Stepwise editing of a minibinder against a phage tail assembly chaperone-like protein

The target is a phage tail assembly chaperone-like domain-containing protein.

Target sequence: MAKLRVLTKEERIRRAWAALRAERNRRLADADWIVVRAYERGEPVPEEWANYRQALRDLPGILTDEQVLAGDVPWPVRPDETTKEKIGGGAP

Starting binder sequence: SNSSEKYMKKLLLDILDALAKNNDGEPTKDEVRRAAKEEWKKAGPEQRRKVVEFFKSDDPKYEFKKLFNEINDNEELADLLFEIIKEIQ

In silico complex, binder last:
Amino acid sequence: MAKLRVLTKEERIRRAWAALRAERNRRLADADWIVVRAYERGEPVPEEWANYRQALRDLPGILTDEQVLAGDVPWPVRPDETTKEKIGGGAP
Amino acid sequence: SNSSEKYMKKLLLDILDALAKNNDGEPTKDEVRRAAKEEWKKAGPEQRRKVVEFFKSDDPKYEFKKLFNEINDNEELADLLFEIIKEIQ
């Protein structure tokens, strides 16, 4: 009985897409707090967070099988990871 | 950076692609070793250097198995390939 198993390329691609979609969904869920907070305050979702969440939703539609398989995925950057060191110097 | 991981992943994908074409997905240990050696010989100096760099991390076995499970979830194949690639350097 064989103990070593190699997936076909098609099987590896399917797993890679499933993993991409799972990670995308996890990142969307990690950003749900901003939507809940905006709702509780009666405010729109801040534009940079809405753009981030939309970029996550659009991500699978812009990738090829080879990009996903290789892990060459241009993950959107969370708004709270992009701004903290540059903003303080310019604000009054 | 993740550059050494990216190069290790490329090597693994090339090995798995070769094995999948030639073995009905159930290779022998000798077939795995041969495929790994052939792909290592094809690798350029930069890919070899980056794979060597991967093995200098704090826990290369853990990182290797984590990476391998993303692409071909098989514990025995992961263990075998880790040892082969460590050995052929």
């Amino acid at each position: 009985m064989a103990k070593l198993r190699v997936l076909t390329k098609e099987e590896r691609i399917r797993r890679a897409w499933a993993a991409l979609r799972a990670e995308r969904n996890r990142r969307l869920a990690d950003a749900d707090w901003i939507v809940v907070r905006a709702y509780e305050r009666g405010e729109p979702v801040p534009e940079e967070w809405a753009n981030y969440r939309q970029a996550l939703r659009d991500l699978p539609g812009i990738l090829t099988d080879e990009q996903v398989l290789a892990g060459d995925v241009p993950w959107p950057v969370r708004p709270d990871e992009t701004t903290k060191e540059k903003i303080g110097g310019g604000a009054p | 950076s993740n550059s050494s991981e990216k190069y290790m992943k490329k090597l693994l994908l090339d090995i798995l692609d070769a094995l999948a074409k030639n073995n009905d997905g159930e290779p022998t240990k000798d077939e795995v070793r041969r495929a790994a050696k052939e792909e290592w010989k094809k690798a350029g100096p930069e890919q070899r250097r980056k794979v060597v760099e991967f093995f200098k991390s704090d826990d290369p076995k853990y990182e290797f198995k984590k990476l391998f499970n993303e692409i071909n979830d098989n514990e025995e194949l992961a263990d075998l390939l880790f040892e082969i690639i460590k050995e052929i350097q």

All structures and effects on binding are computed predictions, presumably reasonable, and none has been measured.

Step 1. Binder edits Asn69 to Tyr and Asn72 to Ala are made on the starting design, the first template. The Asn69 backbone hydrogen-bonds to target Arg15, and Asn72 to the backbone of target Arg5 and Leu7. The predicted outcome for target engagement is a large loss. No reliable pose emerges; losing the Asn72 bonds may be responsible, although the edits are not separated.

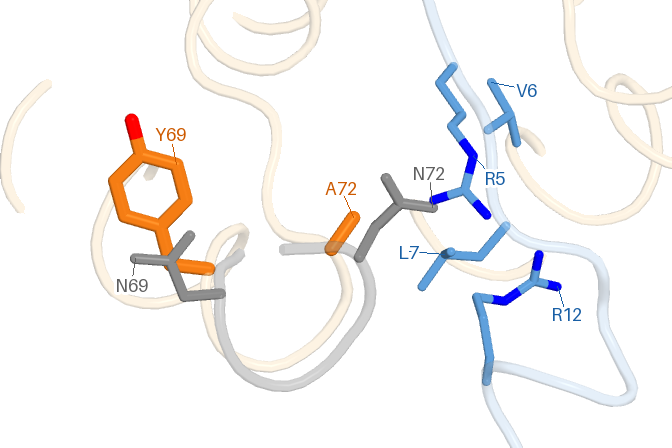
Binder Asn69 to Tyr and Asn72 to Ala (old side chains gray, new orange), with target Arg5, Val6, Leu7 and Arg12 (blue). Throughout, dashed lines are the polar contacts of just the one model drawn; a bond that most other predictions lack is treated as absent in the text.

Step 2. Asp17 to Ala removes a salt bridge with target Arg12, and Leu77 to Trp enlarges a residue resting on target Leu4. Next to the template, this variant is predicted to bind far worse. It cannot be placed with confidence, and either the missing charge or the added bulk could be the cause.

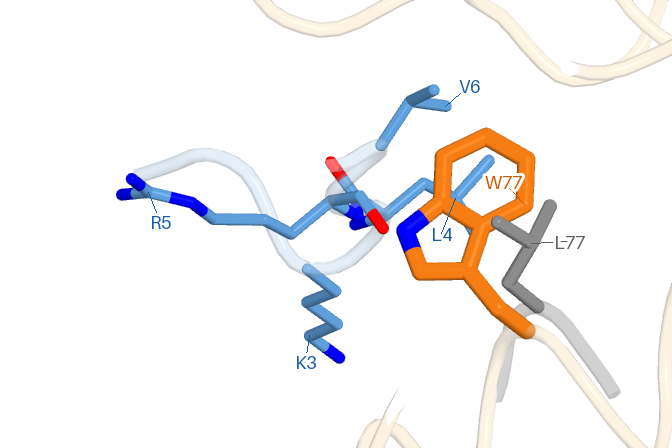
Binder Leu77 to Trp, overlaid on the template's pose, with target Lys3 through Val6.

Step 3. Pro27 to Tyr and Asn74 to Trp alter two binder loops. Pro27 lies against target Leu4 and Val6, while Asn74 hydrogen-bonds to the target Lys3 backbone and touches Arg5. Computed binding is sharply down against the template. The pose is uncertain, possibly because one or both rings crowd the target's N-terminal segment.

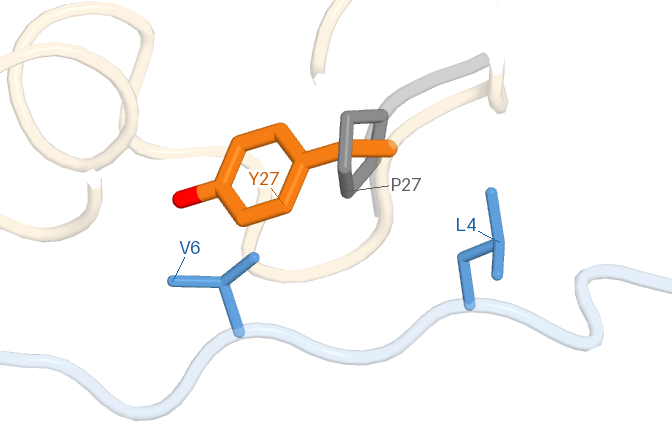
Binder Pro27 to Tyr, overlaid on the template's pose, with target Leu4 and Val6.

Step 4. Leu13 to Glu puts a charge in helix 1, where the leucine contacts target Leu69. The edit leaves predicted affinity about the same, and the template stands. Glu13 keeps that contact and forms a salt bridge with target Arg12, a gain perhaps offset by the cost of partly burying a carboxylate.

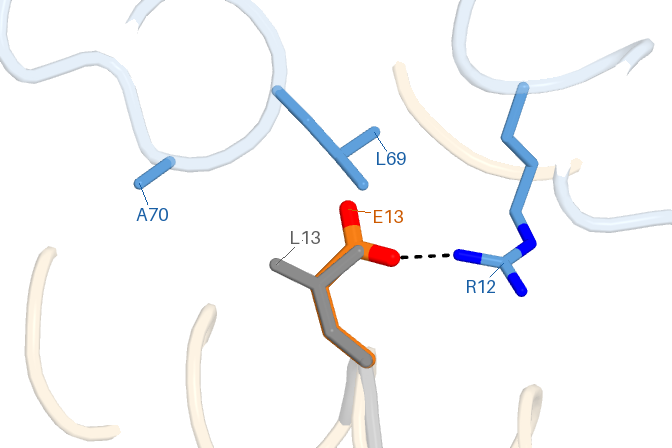
Binder Leu13 to Glu, with target Arg12, Leu69 and Ala70.

Step 5. Leu77 to Tyr changes only the helix 5 residue that meets target Leu4. Following this edit, the modelled complex is far less stable. No dependable pose is found, which suggests that the site has too little room for an aromatic ring.

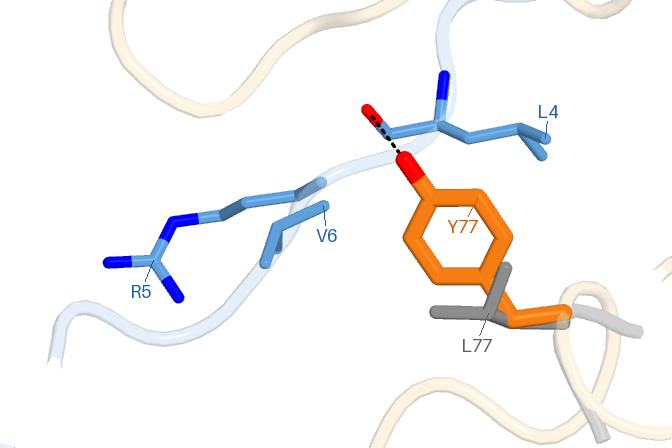
Binder Leu77 to Tyr, with target Leu4, Arg5 and Val6.

Step 6. Asn74 to Asp replaces the loop amide bonded to the target Lys3 backbone with an acid of similar size. The edit yields a tighter predicted binder, which becomes the template. Asp74 bonds to the target Arg5 backbone instead. Binder Glu70 gains contacts with target Ala16 and Ala19, and binder Asn72 with target Arg15, while binder Leu77 and Leu80 ease away from target Leu4. A negative charge probably suits this basic segment.

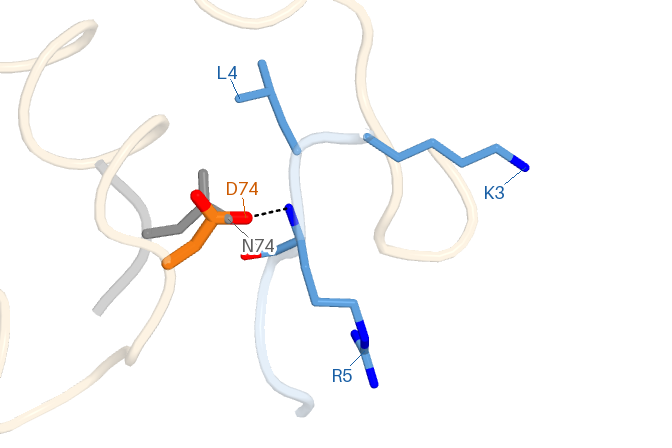
Binder Asn74 to Asp, with target Lys3, Leu4 and Arg5.

Step 7. Asn69 to Asp acidifies a helix 4 residue whose backbone bonds to target Arg15. The predicted outcome for engagement is essentially no change, and the edit is not kept. Asp69 retains the bond and adds a salt bridge to the same arginine, which may be worth little in competition with water.

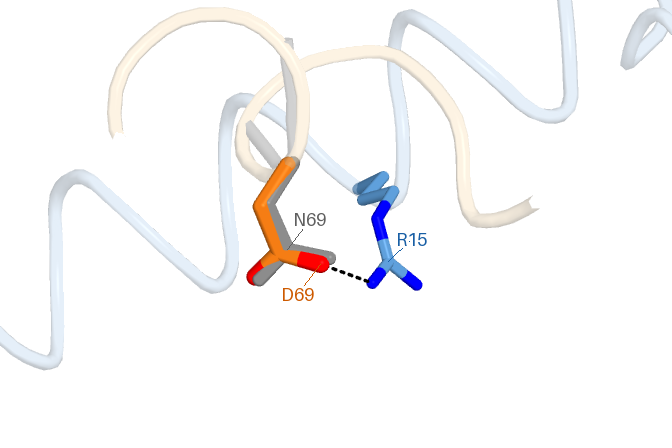
Binder Asn69 to Asp, with target Arg15.

Step 8. Pro27 to Ile replaces the loop proline lying on target Leu4 and Val6. Next to the template, the variant is expected to bind worse. Ile27 keeps both contacts and adds a backbone hydrogen bond with Leu4, but binder Glu26 loses its salt bridge to target Lys3. The rigid proline may hold this loop in a favorable shape.

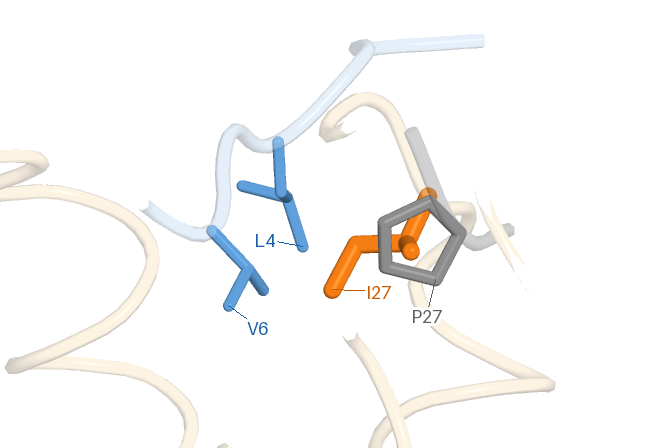
Binder Pro27 to Ile, with target Leu4 and Val6.

Step 9. Lys9 to Arg is paired with Tyr62 to Glu. Binder Lys9 bonds to the backbone of target Leu69 and touches Ala70, whereas binder Tyr62 has no persistent target contact. Computed binding is up, and both edits enter the template. Arg9 bonds to the backbones of target Val68 and Leu69 and lies against Ala70 and Gly71; binder Glu62 makes no lasting contact. The guanidinium's extra hydrogen-bond donors are a plausible cause, but neither edit is tested alone.

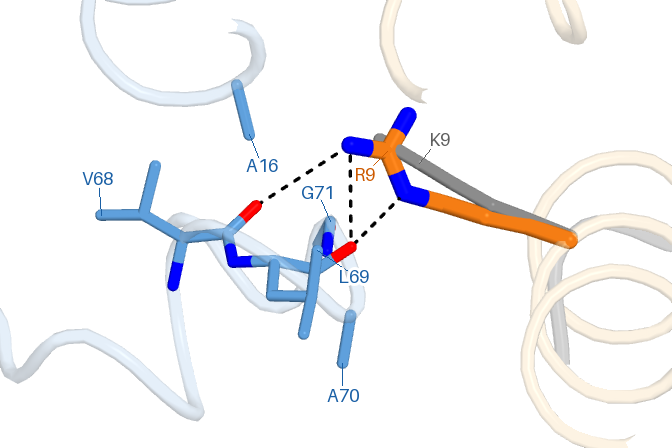
Binder Lys9 to Arg, with target Ala16 and Val68 through Gly71.

Step 10. Gly25 to His accompanies Glu63 to Asp. Binder Gly25 pairs backbone to backbone with target Val6, and binder Glu63 has no regular target partner. The edits leave predicted affinity about level and are not retained. His25 preserves the pairing, adds another bond to target Val6 and touches Val6 and Thr8, so the backbone interaction may be what counts here.

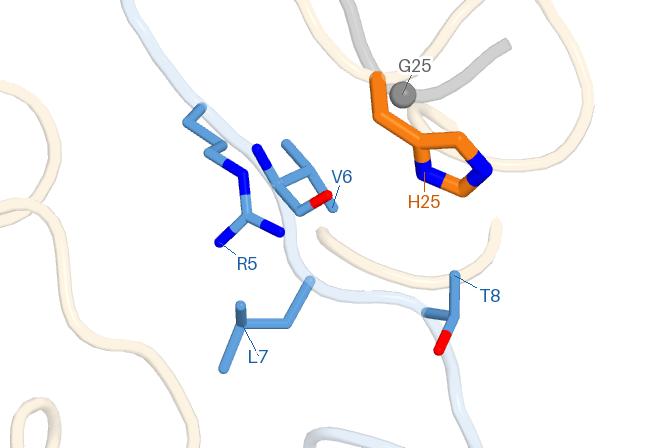
Binder Gly25 to His, with target Arg5 through Thr8.

Step 11. Asn72 to Asp alters the loop residue bonded to the backbone of target Arg5 and Leu7. Following the edit, the modelled complex is less stable. Binder Asp72 holds Leu7 but loses the Arg5 bond, and binder Asn69 loses a bond to target Arg15. The position probably needs the amide's hydrogen-bond donor, which aspartate lacks.

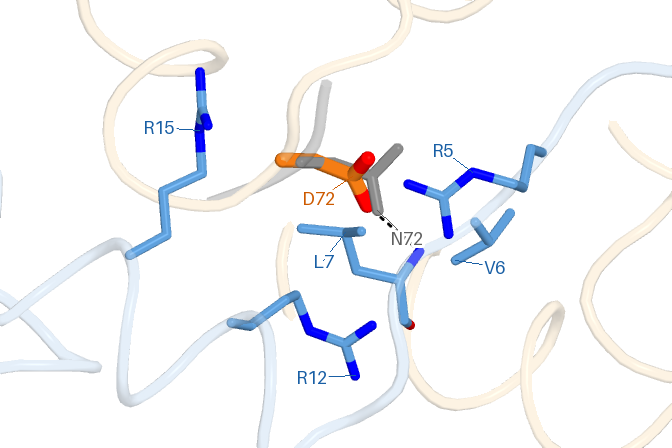
Binder Asn72 to Asp, with target Arg5, Leu7, Arg12 and Arg15.

Step 12. Glu70 to Asp shortens a helix 4 residue that touches target Ala19 and shares a backbone hydrogen bond with target Ala16. This yields a binder predicted to be roughly equivalent to the template, which stands. Both contacts persist, suggesting that neither needs the longer side chain.

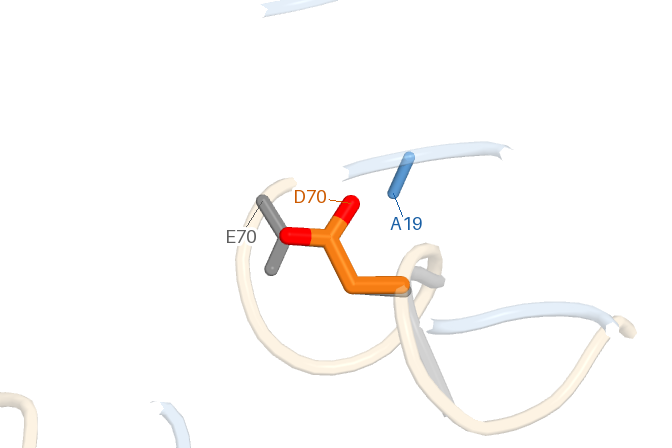
Binder Glu70 to Asp, with target Ala19.

Step 13. Leu13 to Trp and Leu16 to Glu alter helix 1, where Leu13 meets target Leu69 and Leu16 meets target Val6 and Arg12. The predicted outcome for engagement is a large loss. Trp13 spreads over target Lys9, Arg12 and Leu69, but Glu16 leaves target Val6, and binder Arg9 loses its bonds to the target backbone. Charge at a hydrophobic contact, displacement by the indole, or both may be responsible.

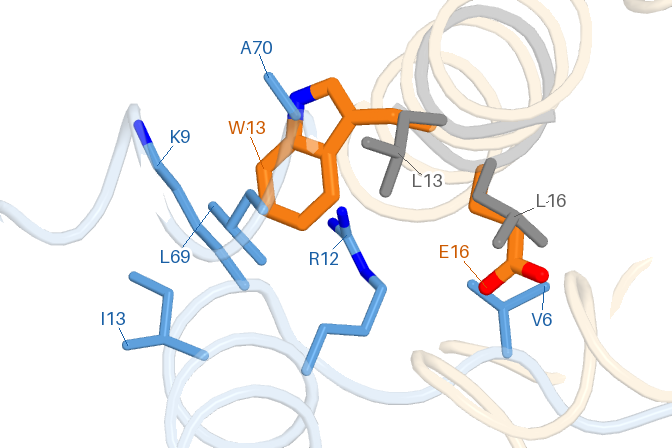
Binder Leu13 to Trp and Leu16 to Glu, with target Val6, Lys9, Arg12 and Leu69.

Step 14. Ala20 to Phe enlarges a helix 1 residue that only grazes target Val6, Leu7 and Arg12. Next to the template, the variant is predicted to bind about equally well, and it is not adopted. Phe20 rests on target Val6 and Thr8, perhaps too peripherally to add much.

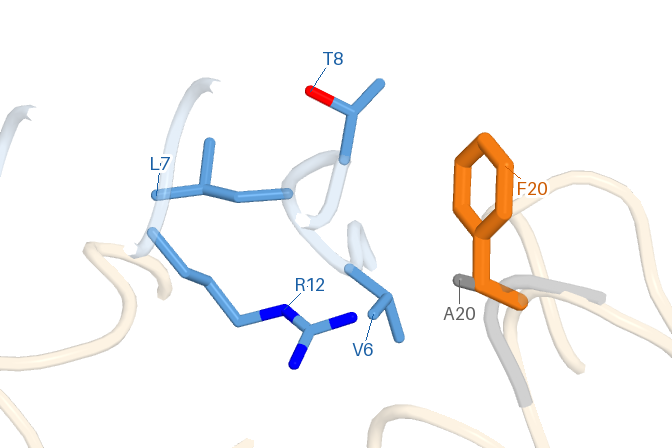
Binder Ala20 to Phe, with target Val6, Leu7, Thr8 and Arg12.

Step 15. Arg9 to Lys and Asp74 to Asn restore two starting residues. Arg9 bonds to the target backbone at Val68 and Leu69, and binder Asp74 at Arg5. Computed binding is far down against the template. Both positions resume their original contacts, and binder Asn69 and Glu70 lose bonds to target Arg15 and Ala16. Arg9 and Asp74 thus appear important as a pair, and binder Glu62 alone does not sustain the gains.

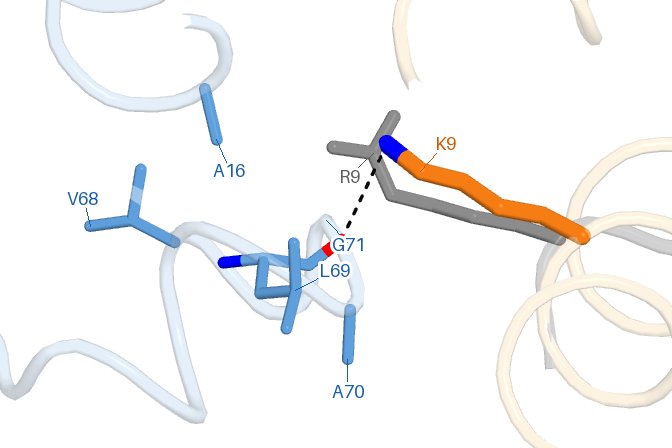
Binder Arg9 to Lys, with target Ala16 and Val68 through Gly71.

Step 16. Ile71 to Met changes a helix 4 residue in faint contact with target Leu7, Arg12, Arg15 and Leu69. The edit compromises predicted affinity. Met71 no longer reaches Leu69, and binder Arg9 loses its bond to target Val68. The direct contacts explain little, although the branched isoleucine may brace its neighbors.

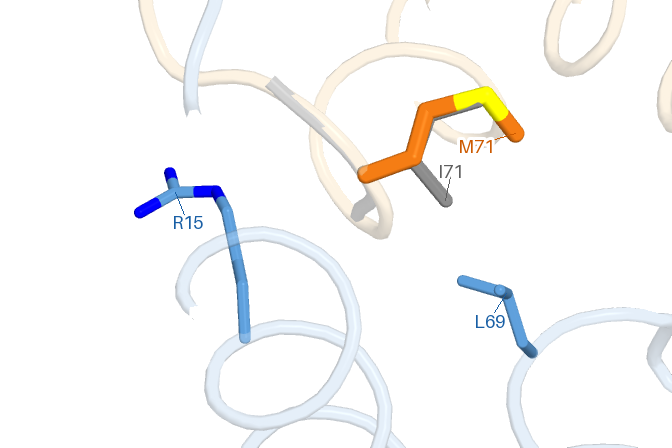
Binder Ile71 to Met, with target Arg15 and Leu69.

Step 17. Leu13 to Pro changes a contact with target Leu69, and Glu26 to Tyr replaces the salt-bridge partner of target Lys3. Following these edits, the modelled complex is far less stable. No trustworthy pose remains. Proline probably distorts helix 1, though the lost charge may also contribute.

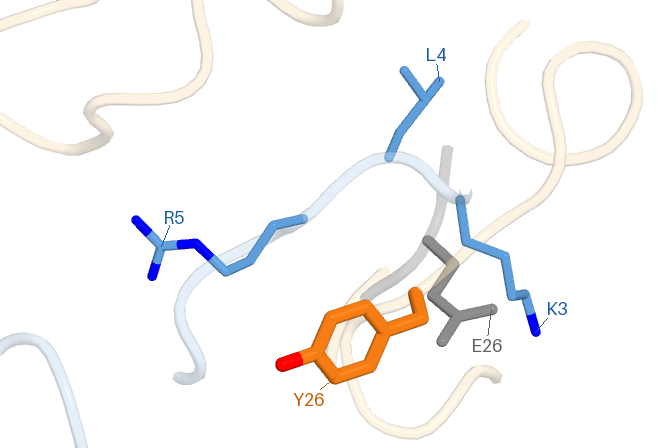
Binder Glu26 to Tyr, with target Lys3, Leu4 and Arg5.

Step 18. Leu77 to Ala trims a residue that now only brushes target Leu4, Arg5 and Val6. The edit yields a looser predicted binder. Ala77 retains just a marginal contact with Leu4. Since so little direct contact is lost, the leucine may serve mainly to support the binder's own structure.

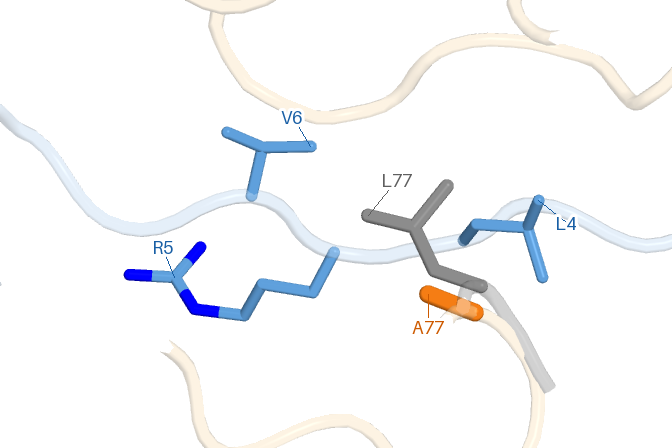
Binder Leu77 to Ala, with target Leu4, Arg5 and Val6.

The best design is the template from step 9, carrying Lys9 to Arg, Tyr62 to Glu and Asn74 to Asp. It is predicted to bind far better than the start, with a confidently modelled interface.

Final binder sequence: SNSSEKYMRKLLLDILDALAKNNDGEPTKDEVRRAAKEEWKKAGPEQRRKVVEFFKSDDPKEEFKKLFNEINDDEELADLLFEIIKEIQ

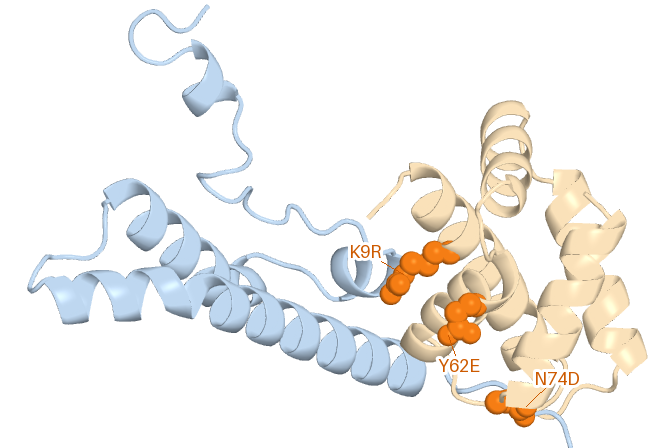
The final complex, with the target pale blue, the binder pale orange and side chains that differ from the start as orange spheres.

The predictions favor a binder that holds the target's Lys3 through Leu7 segment by its backbone and hydrophobic side chains. On the binder, this means an amide at 72, a small acid at 74, backbone pairing at 25, proline at 27 and leucines at 16 and 19. Binder Arg9 appears suited to the target backbone at Val68 and Leu69. Binder Asp17 and Glu26 complement target Arg12 and Lys3, while binder positions 69 and 70 engage target Arg15 and Ala16 and both tolerate aspartate. Binder Ile71 and Leu77 are worth keeping despite their light contacts.

The predictions disfavor an aromatic ring or alanine at binder position 77, aspartate at 72, isoleucine at 27 and methionine at 71. Paired edits also cast suspicion on large rings at 13, 26, 27, 69 and 74, charge at 16 and proline in helix 1. Added salt bridges at 13 and 69 and extra packing at 20 and 25 bring no clear predicted gain.